The target is a YcxB-like protein domain-containing protein. The site is a face of beta strands with neighboring loops, and the binder is an antibody Fv.

Target sequence: MTKINWGKGGSFNHGRVEGTDYRCERYAIGDKDNKEYWYMLADNHLTYLCAKGPFSTVEERDQHIIKEVEKRHESTNHR

Starting Fv: VH: DVQLVESGGGLVQPGGSLRLSCTVSGITISNHAMTWVRQAPGKGLEYIGYIILDRAKDYADSVKGRFTISKDTSKNTVYLQMNSLRAEDTAVYYCARGGVLGRYLDLWGQGTLVTVSS VL: DIQMTQSPSTLSASVGDRVTITCQSSQNEDDELDVSWYQQKPGKAPKLLIYWADTLESGVPSRFSGSGSGTEFTLTISSLQPDDFATYYCAGSYNPYRITFGQGTKLEIK

Modelled complex:
């Protein structure tokens, strides 16, 4: 199962996509009542791939990360 | 060979304006957070603002409304437009690149001195 | 906005000493911190040492280490070398890329 392993203690916004070479960053923009959720995606060498958003919920953003990584991971494996 | 080079510093009177440039060579900046940080003589580092992609900018409260960050991707250059300058704006101004996936500054320019004095 | 409070402001030490510099965040309850550490020598730009609280930047000697829990973060130099006498800054970031620097710690030769 594809999971995102988020950081703790001063690296909270950095994630490693389990079982892949992909890394991500999460962030939010806006007030407490009107937050928009975003992410950035990179490879293991920290080569920038994309930034996506806005999402209305953390769950939507996180699911989008997983789908995007799965798509790219399949493409790399067919080489 | 990667370099960030600030330019445009100098002496300016209070109330005046100045535009700083940060020219980047050896890498692209289009997908990095580009950040301005200043340091008054003998003092610590002070965040000024950032620009990332075309969508997000931020400014420290001390400069909001007076300073504007912009970039020209075709020239691989970031700008800091400083208006309504005050004596307290006297500092060395650094540009710095945010790491990919990073809220940290992994490359710094040499800085350019701005002196605001009558 | 968060505040990053560094201690001590000045530290005198000898080559070979183990030194620890502390950085305390004022904390936010909705967004957690990303923490980084910088070294600056007189007349030079700062240089990144540590990012994500405990990750060494490429080319930084392994005698440097970072750690942290909750709102308290530390930079440790396990055996001080002559090249390590400098000013050190912590930085905290939370929104989306705004950075707050600590006031700095000047590490001086004893």
């Amino acid at each position: 199962m594809t999971k995102i392993n988020w950081g703790k203690g001063g690296s909270f916004n950095h994630g490693r996509v389990e079982g892949t070479d992909y890394r991500c960053e999460r962030y939010a923009i806006g007030d407490k009542d009107n937050k928009e959720y975003w992410y950035m995606l990179a490879d293991n060498h920290l080569t920038y791939l994309c930034a996506k958003g806005p999402f209305s919920t953390v769950e939507e953003r996180d699911q989008h990360i997983i789908k995007e990584v799965e798509k790219r991971h399949e493409s790399t494996n067919h080489r | 060979d990667v370099q960030l080079v600030e330019s445009g510093g100098g002496l300016v009177q209070p109330g005046g304006s100045l535009r700083l440039s940060c020219t980047v060579s050896g890498i692209t900046i289009s997908n990095h957070a580009m950040t301005w940080v200043r340091q008054a003589p003998g003092k610590g580092l002070e965040y000024i603002g950032y620009i990332i992609l075309d969508r997000a900018k931020d400014y420290a409260d001390s400069v909001k409304g007076r300073f504007t960050i912009s970039k020209d991707t075709s020239k691989n250059t970031v700008y800091l437009q400083m208006n309504s300058l005050r004596a307290e704006d006297t500092a060395v101004y650094y540009c710095a690149r945010g790491g990919v996936l990073g809220r940290y500054l992994d490359l710094w320019g040499q800085g350019t001195l701005v002196t605001v004095s009558s | 906005d968060i505040q990053m409070t560094q201690s001590p402001s000045t530290l005198s030490a000898s080559v070979g000493d183990r030194v620890t510099i502390t950085c305390q965040s004022s904390q936010n309850e909705d967004d957690e911190l990303d923490v980084s550490w910088y070294q600056q020598k007189p007349g030079k730009a700062p240089k990144l040492l540590i990012y994500w609280a405990d990750t060494l930047e490429s080319g930084v000697p392994s005698r440097f280490s970072g750690s942290g829990s909750g709102t308290e973060f530390t930079l440790t130099i396990s055996s001080l070398q002559p090249d390590d006498f400098a000013t050190y800054y912590c930085a905290g970031s939370y929104n989306p890329y705004r950075i707050t620097f600590g006031q700095g710690t000047k590490l001086e030769i004893k």

Numbering runs sequentially along each chain. Initially, heavy-chain CDR-H3 covers target Glu25 and a nonpolar patch of Met40, Ala42 and Leu46, while light-chain CDR-L1 follows the target loop from Gly10 to Asn13. All structures and binding outcomes here are computed, not measured.

## Variant 1

Heavy-chain Leu101Thr + light-chain Val35Gly shrinks two residues. The leucine lies across target Arg23 to Glu25 and the nonpolar patch, and the valine shares a backbone hydrogen bond with target Gly10.

The pair is predicted to weaken binding, so the starting design remains the running best. No reliable pose emerges; lost packing or a floppier loop could be responsible.

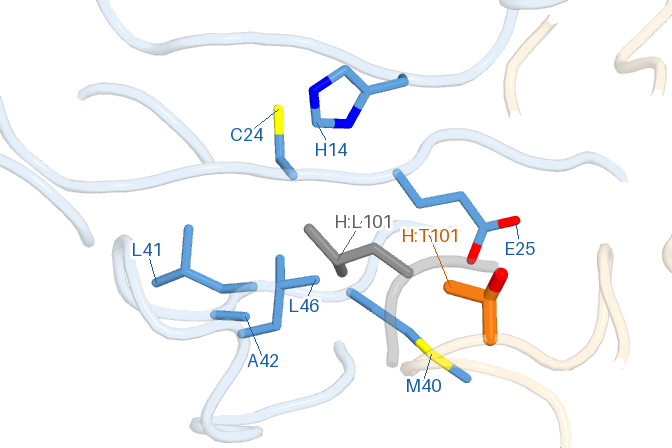
Heavy-chain Leu101Thr overlaid on the earlier pose near target Glu25, Met40 and Leu46, with the old side chain gray, the new orange and target residues blue. In every panel, a dashed line is a polar contact in that particular model; only those that persist from model to model count as bonds in the text.

## Variant 2

Next comes heavy-chain Arg103Trp + light-chain Asp34Asn. The arginine forms a salt bridge with target Glu25 and hydrogen-bonds to the Arg26 backbone. The aspartate, also near Glu25, bonds to the backbone of target Phe12 and Asn13.

This variant underperforms in silico and has no dependable pose. Any relief from separating two negative charges may be outweighed by disturbed polar contacts.

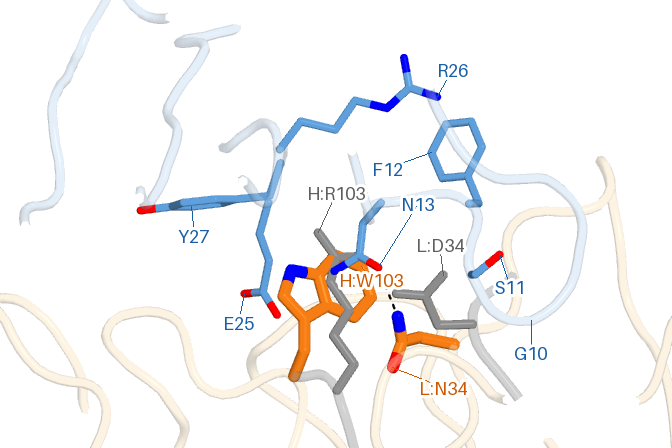
Heavy-chain Arg103Trp + light-chain Asp34Asn beside target Asn13, Glu25 and Arg26.

## Variant 3

Heavy-chain Asn31Asp + light-chain Asp34Arg + Val35Pro + Tyr97Trp changes residues that meet, respectively, target Tyr48, Ser11 to Asn13, Gly10 and Glu25.

It is predicted to bind far worse and cannot be placed with confidence. Proline lacks a backbone NH and might disrupt pairing with the target loop, though any of the four mutations could contribute.

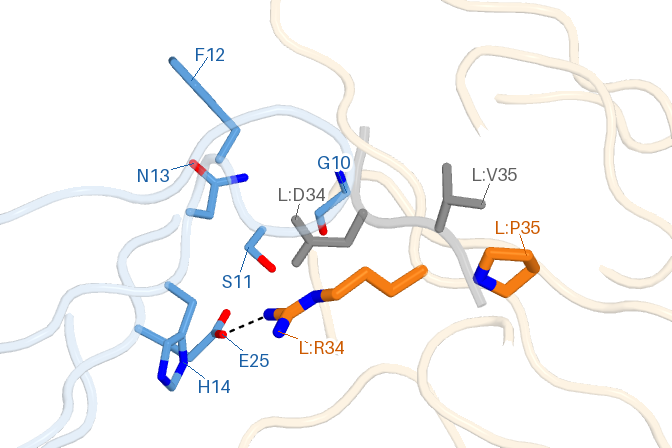
Light-chain Asp34Arg + Val35Pro along target Gly10 to His14.

## Variant 4

Heavy-chain Gly102Pro + Arg103Lys + light-chain Asp30Asn + Asp34Ser revisits the hydrogen-bonding arginine and aspartate. Heavy-chain Gly102 only grazes target Glu25, as light-chain Asp30 does target Lys32.

The combination is inferior by the score, and its pose is uncertain. Lysine keeps the charge but may not reproduce arginine's bonding geometry, one of several possible causes.

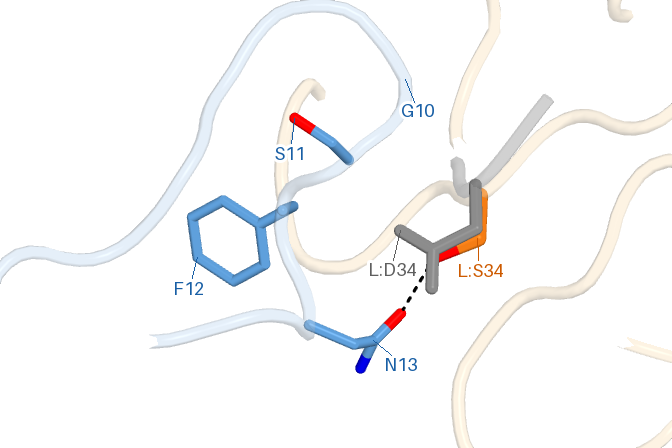
Light-chain Asp34Ser beside target Gly10 to Asn13.

## Variant 5

Heavy-chain Leu101Asp alone replaces the leucine resting on target Glu25 and the nonpolar patch.

It is predicted to be very harmful. There is no trustworthy pose, but a carboxylate here would probably be costly to bury and be repelled by Glu25.

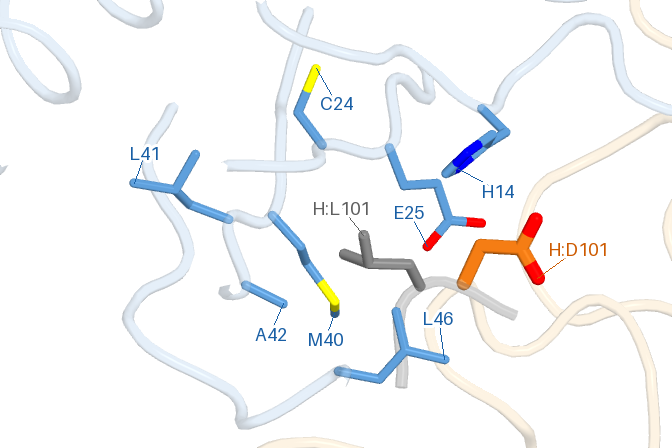
Heavy-chain Leu101Asp overlaid on the earlier pose, among target Glu25, Met40 and Ala42.

## Variant 6

Heavy-chain Val100Ile + light-chain Asp30Glu + Asp34Gly + Val35Leu enlarges a valine touching target Leu46 and Tyr48. The light-chain residues respectively skim target Lys32, bond to Phe12 and Asn13, and pair with Gly10.

This set underperforms badly in silico, leaving no clear pose. Removing the side chain of light-chain Asp34 is a plausible cause, but it is not isolated.

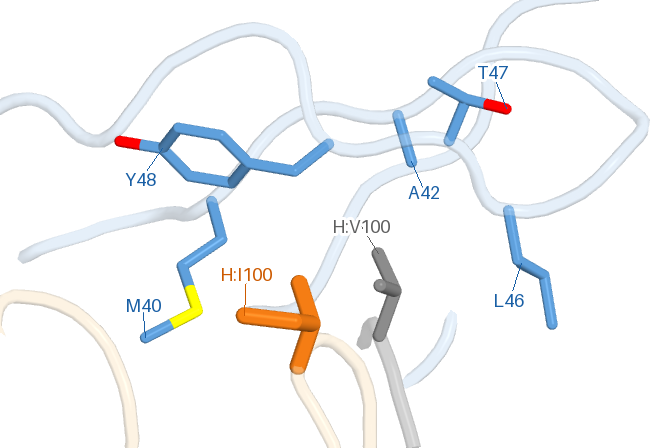
Heavy-chain Val100Ile near target Leu46 and Tyr48.

## Variant 7

Light-chain Glu32Ile + Val35Tyr + Trp52Glu + Ala53Thr alters residues around the target loop. The glutamate touches target Phe12, the valine and alanine touch Gly10, and the tryptophan covers Ser11 and His14.

Binding is predicted to weaken greatly, and no pose is convincing. Trading a broad aromatic ring for an acid may remove useful packing.

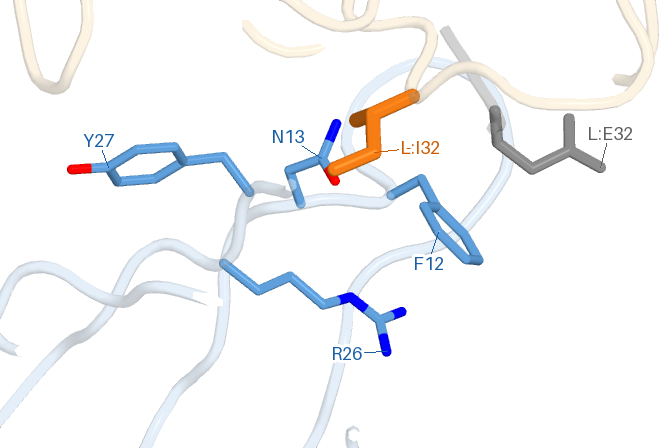
Light-chain Glu32Ile overlaid on the earlier pose, near target Phe12 and Asn13.

## Variant 8

In heavy-chain Leu53Val + light-chain Val35Tyr, the old leucine just brushes target Ala51, while the old valine pairs with target Gly10.

The change is predicted to be harmless but brings no gain, and is not kept. The new valine makes no steady contact, and the tyrosine retains the Gly10 hydrogen bond, suggesting that this backbone pairing tolerates a larger side chain.

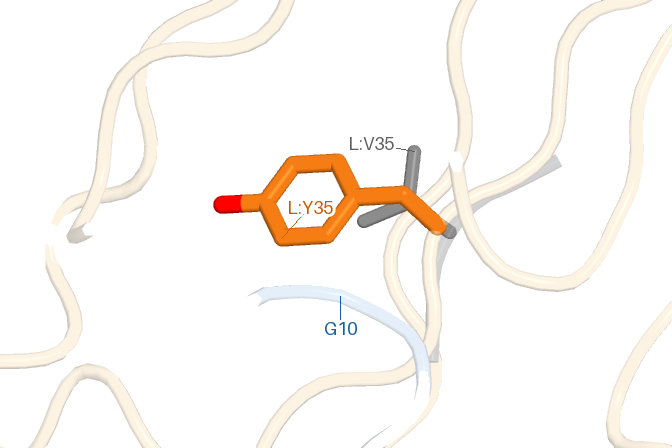
Light-chain Val35Tyr beside target Gly10.

## Variant 9

Heavy-chain Ile52Leu + light-chain Val35Leu reshapes two aliphatic residues, one against target Met40 and the other against Gly10.

The pair is predicted to strengthen binding and becomes the running best. Heavy-chain Leu52 reaches target Tyr27 as well as Met40. In the light chain, Leu35 keeps its backbone bond, Leu33 adds one to target Phe12, and Trp52 gains contact with target Leu46. Broader packing and backbone pairing may both help, though neither mutation can be credited alone.

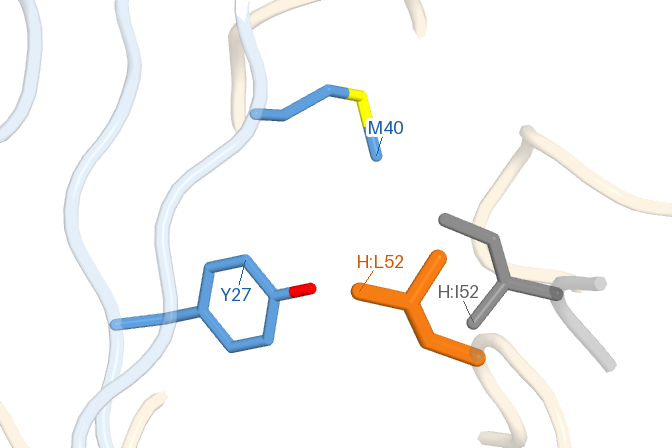
Heavy-chain Ile52Leu with target Tyr27 and Met40.

## Variant 10

Light-chain Asp34Tyr replaces an aspartate that now hydrogen-bonds to the target Asn13 side chain as well as the Phe12 and Asn13 backbone.

It is far inferior by the score. Although no reliable pose is available, a bulky ring probably cannot replace a compact carboxylate that accepts hydrogen bonds from the loop.

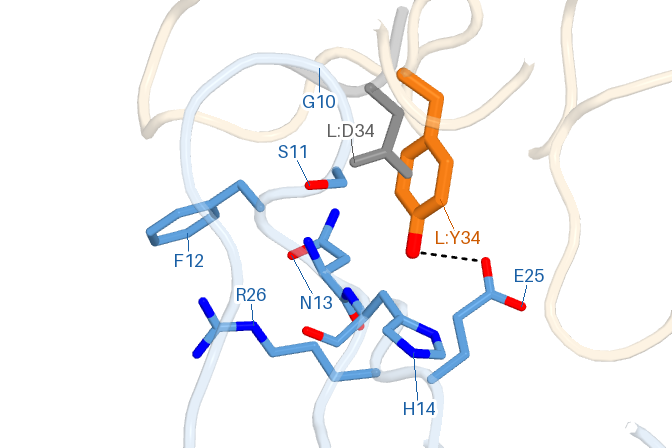
Light-chain Asp34Tyr near target Phe12, Asn13 and Glu25.

## Variant 11

Light-chain Asp34Gly + Tyr97Glu removes that same carboxylate and replaces a tyrosine lying against target Tyr27.

The variant is predicted to bind much worse, with its pose unresolved. Lost hydrogen bonds are a likely cost, and an acid may also pack poorly against the target's ring.

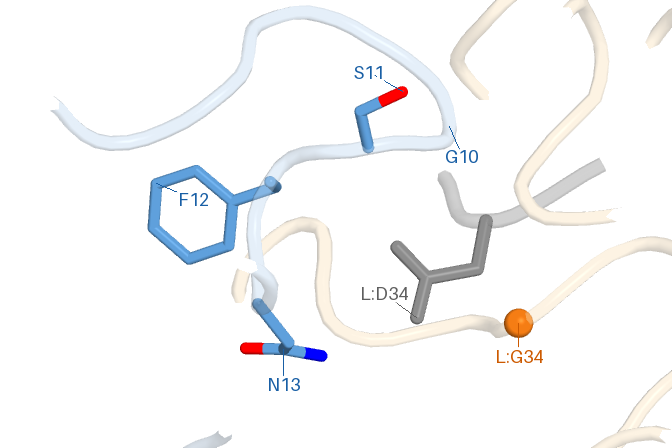
Light-chain Asp34Gly beside target Gly10 to Asn13.

## Variant 12

Heavy-chain Leu53Gly + Leu101Thr + light-chain Leu33Ile + Tyr97Leu spans four loops. Heavy-chain Leu53 now touches target Trp38, and heavy-chain Leu101 covers target Glu25 and the nonpolar patch. Light-chain Leu33 pairs with the backbone of target Gly10 and Phe12, and light-chain Tyr97 meets target Tyr27.

This variant outperforms the running best in silico, and all four mutations carry forward. The threonine contacts target Glu25, Tyr27 and Met40, while heavy-chain Val100 spreads onto Glu25 and Met40. The glycine has no steady contact, the isoleucine keeps only the Gly10 bond, and the new leucine stays on Tyr27. Light-chain Asn95 gains a bond to the target Ala28 backbone.

Repacking around CDR-H3 may explain the gain. Heavy-chain Leu101Thr also appears in the lower-ranked variant 1, so a group's outcome is no verdict on each member.

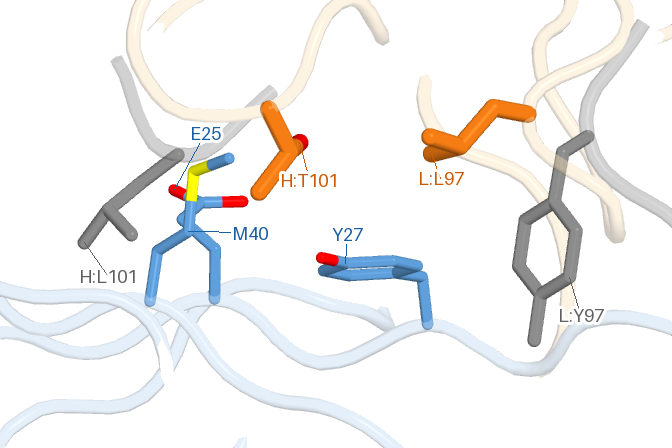
Heavy-chain Leu101Thr + light-chain Tyr97Leu near target Glu25, Tyr27 and Met40, with the old binder overlaid on the new pose.

## Variant 13

Light-chain Ile33Val + Tyr51Ile trims a residue paired with target Gly10 and a framework tyrosine that scarcely reaches target Leu46.

The pair is predicted to be harmful and is dropped. Both contacts persist, and light-chain Trp52 gains a hydrogen bond to target Glu25, while light-chain Glu32 and Asn95 lose theirs to target Asn13 and Ala28. These mixed changes do not clearly explain the result.

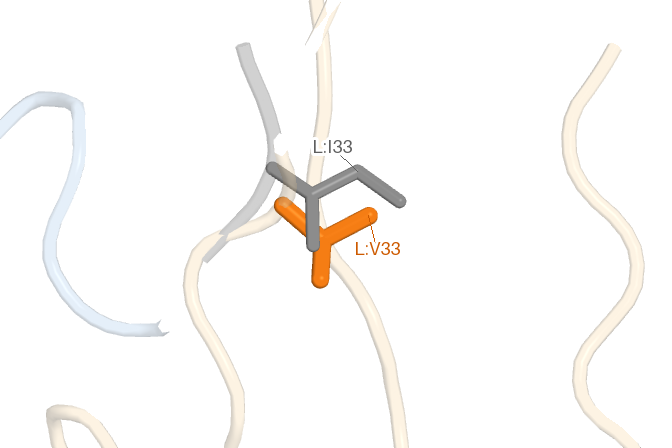
Light-chain Ile33Val, with no target residue near enough to draw.

## Variant 14

Light-chain Pro96Tyr changes a CDR-L3 proline in only glancing contact with target Ala28 and Ile29.

The mutation is predicted to be helpful and joins the running best. Tyrosine lies along target Ala28 to Asp31 and Lys35, and hydrogen-bonds to the backbone of Asp31 and Lys32. Other contacts come and go, but the gain probably reflects a ring covering unused surface and a hydroxyl suited to exposed backbone.

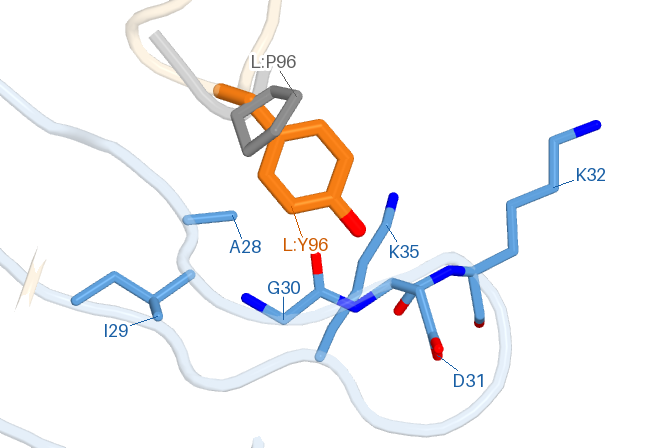
Light-chain Pro96Tyr with target Ala28 to Lys32 and Lys35.

## Variant 15

Heavy-chain Thr101Val swaps a hydroxyl for a methyl. The threonine touches target Glu25, Tyr27 and Met40, bonding to Glu25 through both backbone and side chain.

The variant is about level by the score, so threonine stays. Valine still touches Glu25 and Met40 but lacks those bonds, which may only just repay the cost of removing water from the polar groups.

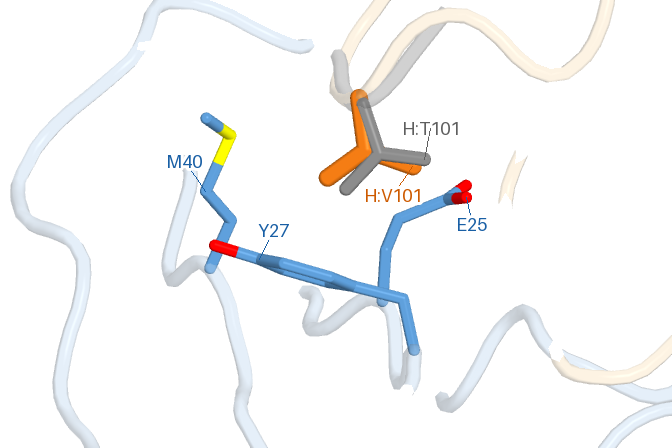
Heavy-chain Thr101Val with target Glu25, Tyr27 and Met40.

## What the predictions favor

The overall best is variant 14, carrying heavy-chain Ile52Leu + Leu53Gly + Leu101Thr + light-chain Leu33Ile + Val35Leu + Pro96Tyr + Tyr97Leu. It is predicted to bind far better than the start, with moderate confidence in its modelled interface.

Final Fv: VH: DVQLVESGGGLVQPGGSLRLSCTVSGITISNHAMTWVRQAPGKGLEYIGYILGDRAKDYADSVKGRFTISKDTSKNTVYLQMNSLRAEDTAVYYCARGGVTGRYLDLWGQGTLVTVSS VL: DIQMTQSPSTLSASVGDRVTITCQSSQNEDDEIDLSWYQQKPGKAPKLLIYWADTLESGVPSRFSGSGSGTEFTLTISSLQPDDFATYYCAGSYNYLRITFGQGTKLEIK

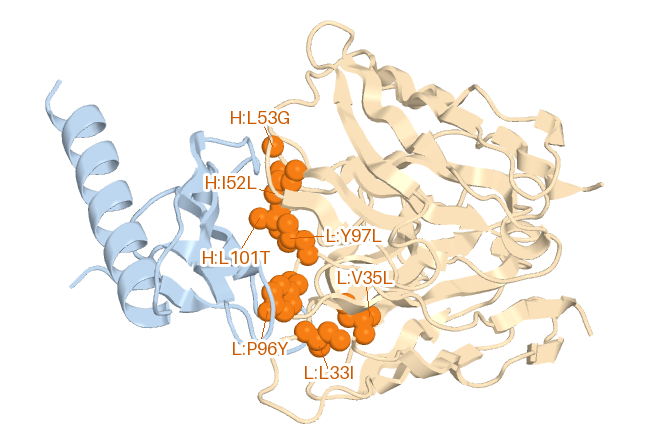
The final complex, with the target pale blue, the binder pale orange and mutated side chains as orange spheres.

Along the target's Gly10 to Asn13 loop, the predictions favor backbone pairing through light-chain positions 33 and 35, here isoleucine and leucine, with aspartate at 34 and Trp52 packing alongside. Every variant replacing that aspartate fares worse, although only tyrosine is tested alone.

Over the target's strands, they favor aliphatic heavy-chain Leu52 and Val100, a compact uncharged threonine or valine at heavy-chain 101, and a nonpolar light-chain 97 against target Tyr27. Heavy-chain Arg103, bonded to the target Arg26 backbone, appears worth keeping, though it is never changed alone. Tyrosine at light-chain 96, reaching target Ala28 to Lys32, is the one gain traced to a single mutation.

The predictions argue most clearly against an acid at heavy-chain 101, beside target Glu25, and against a bulky ring in place of light-chain Asp34.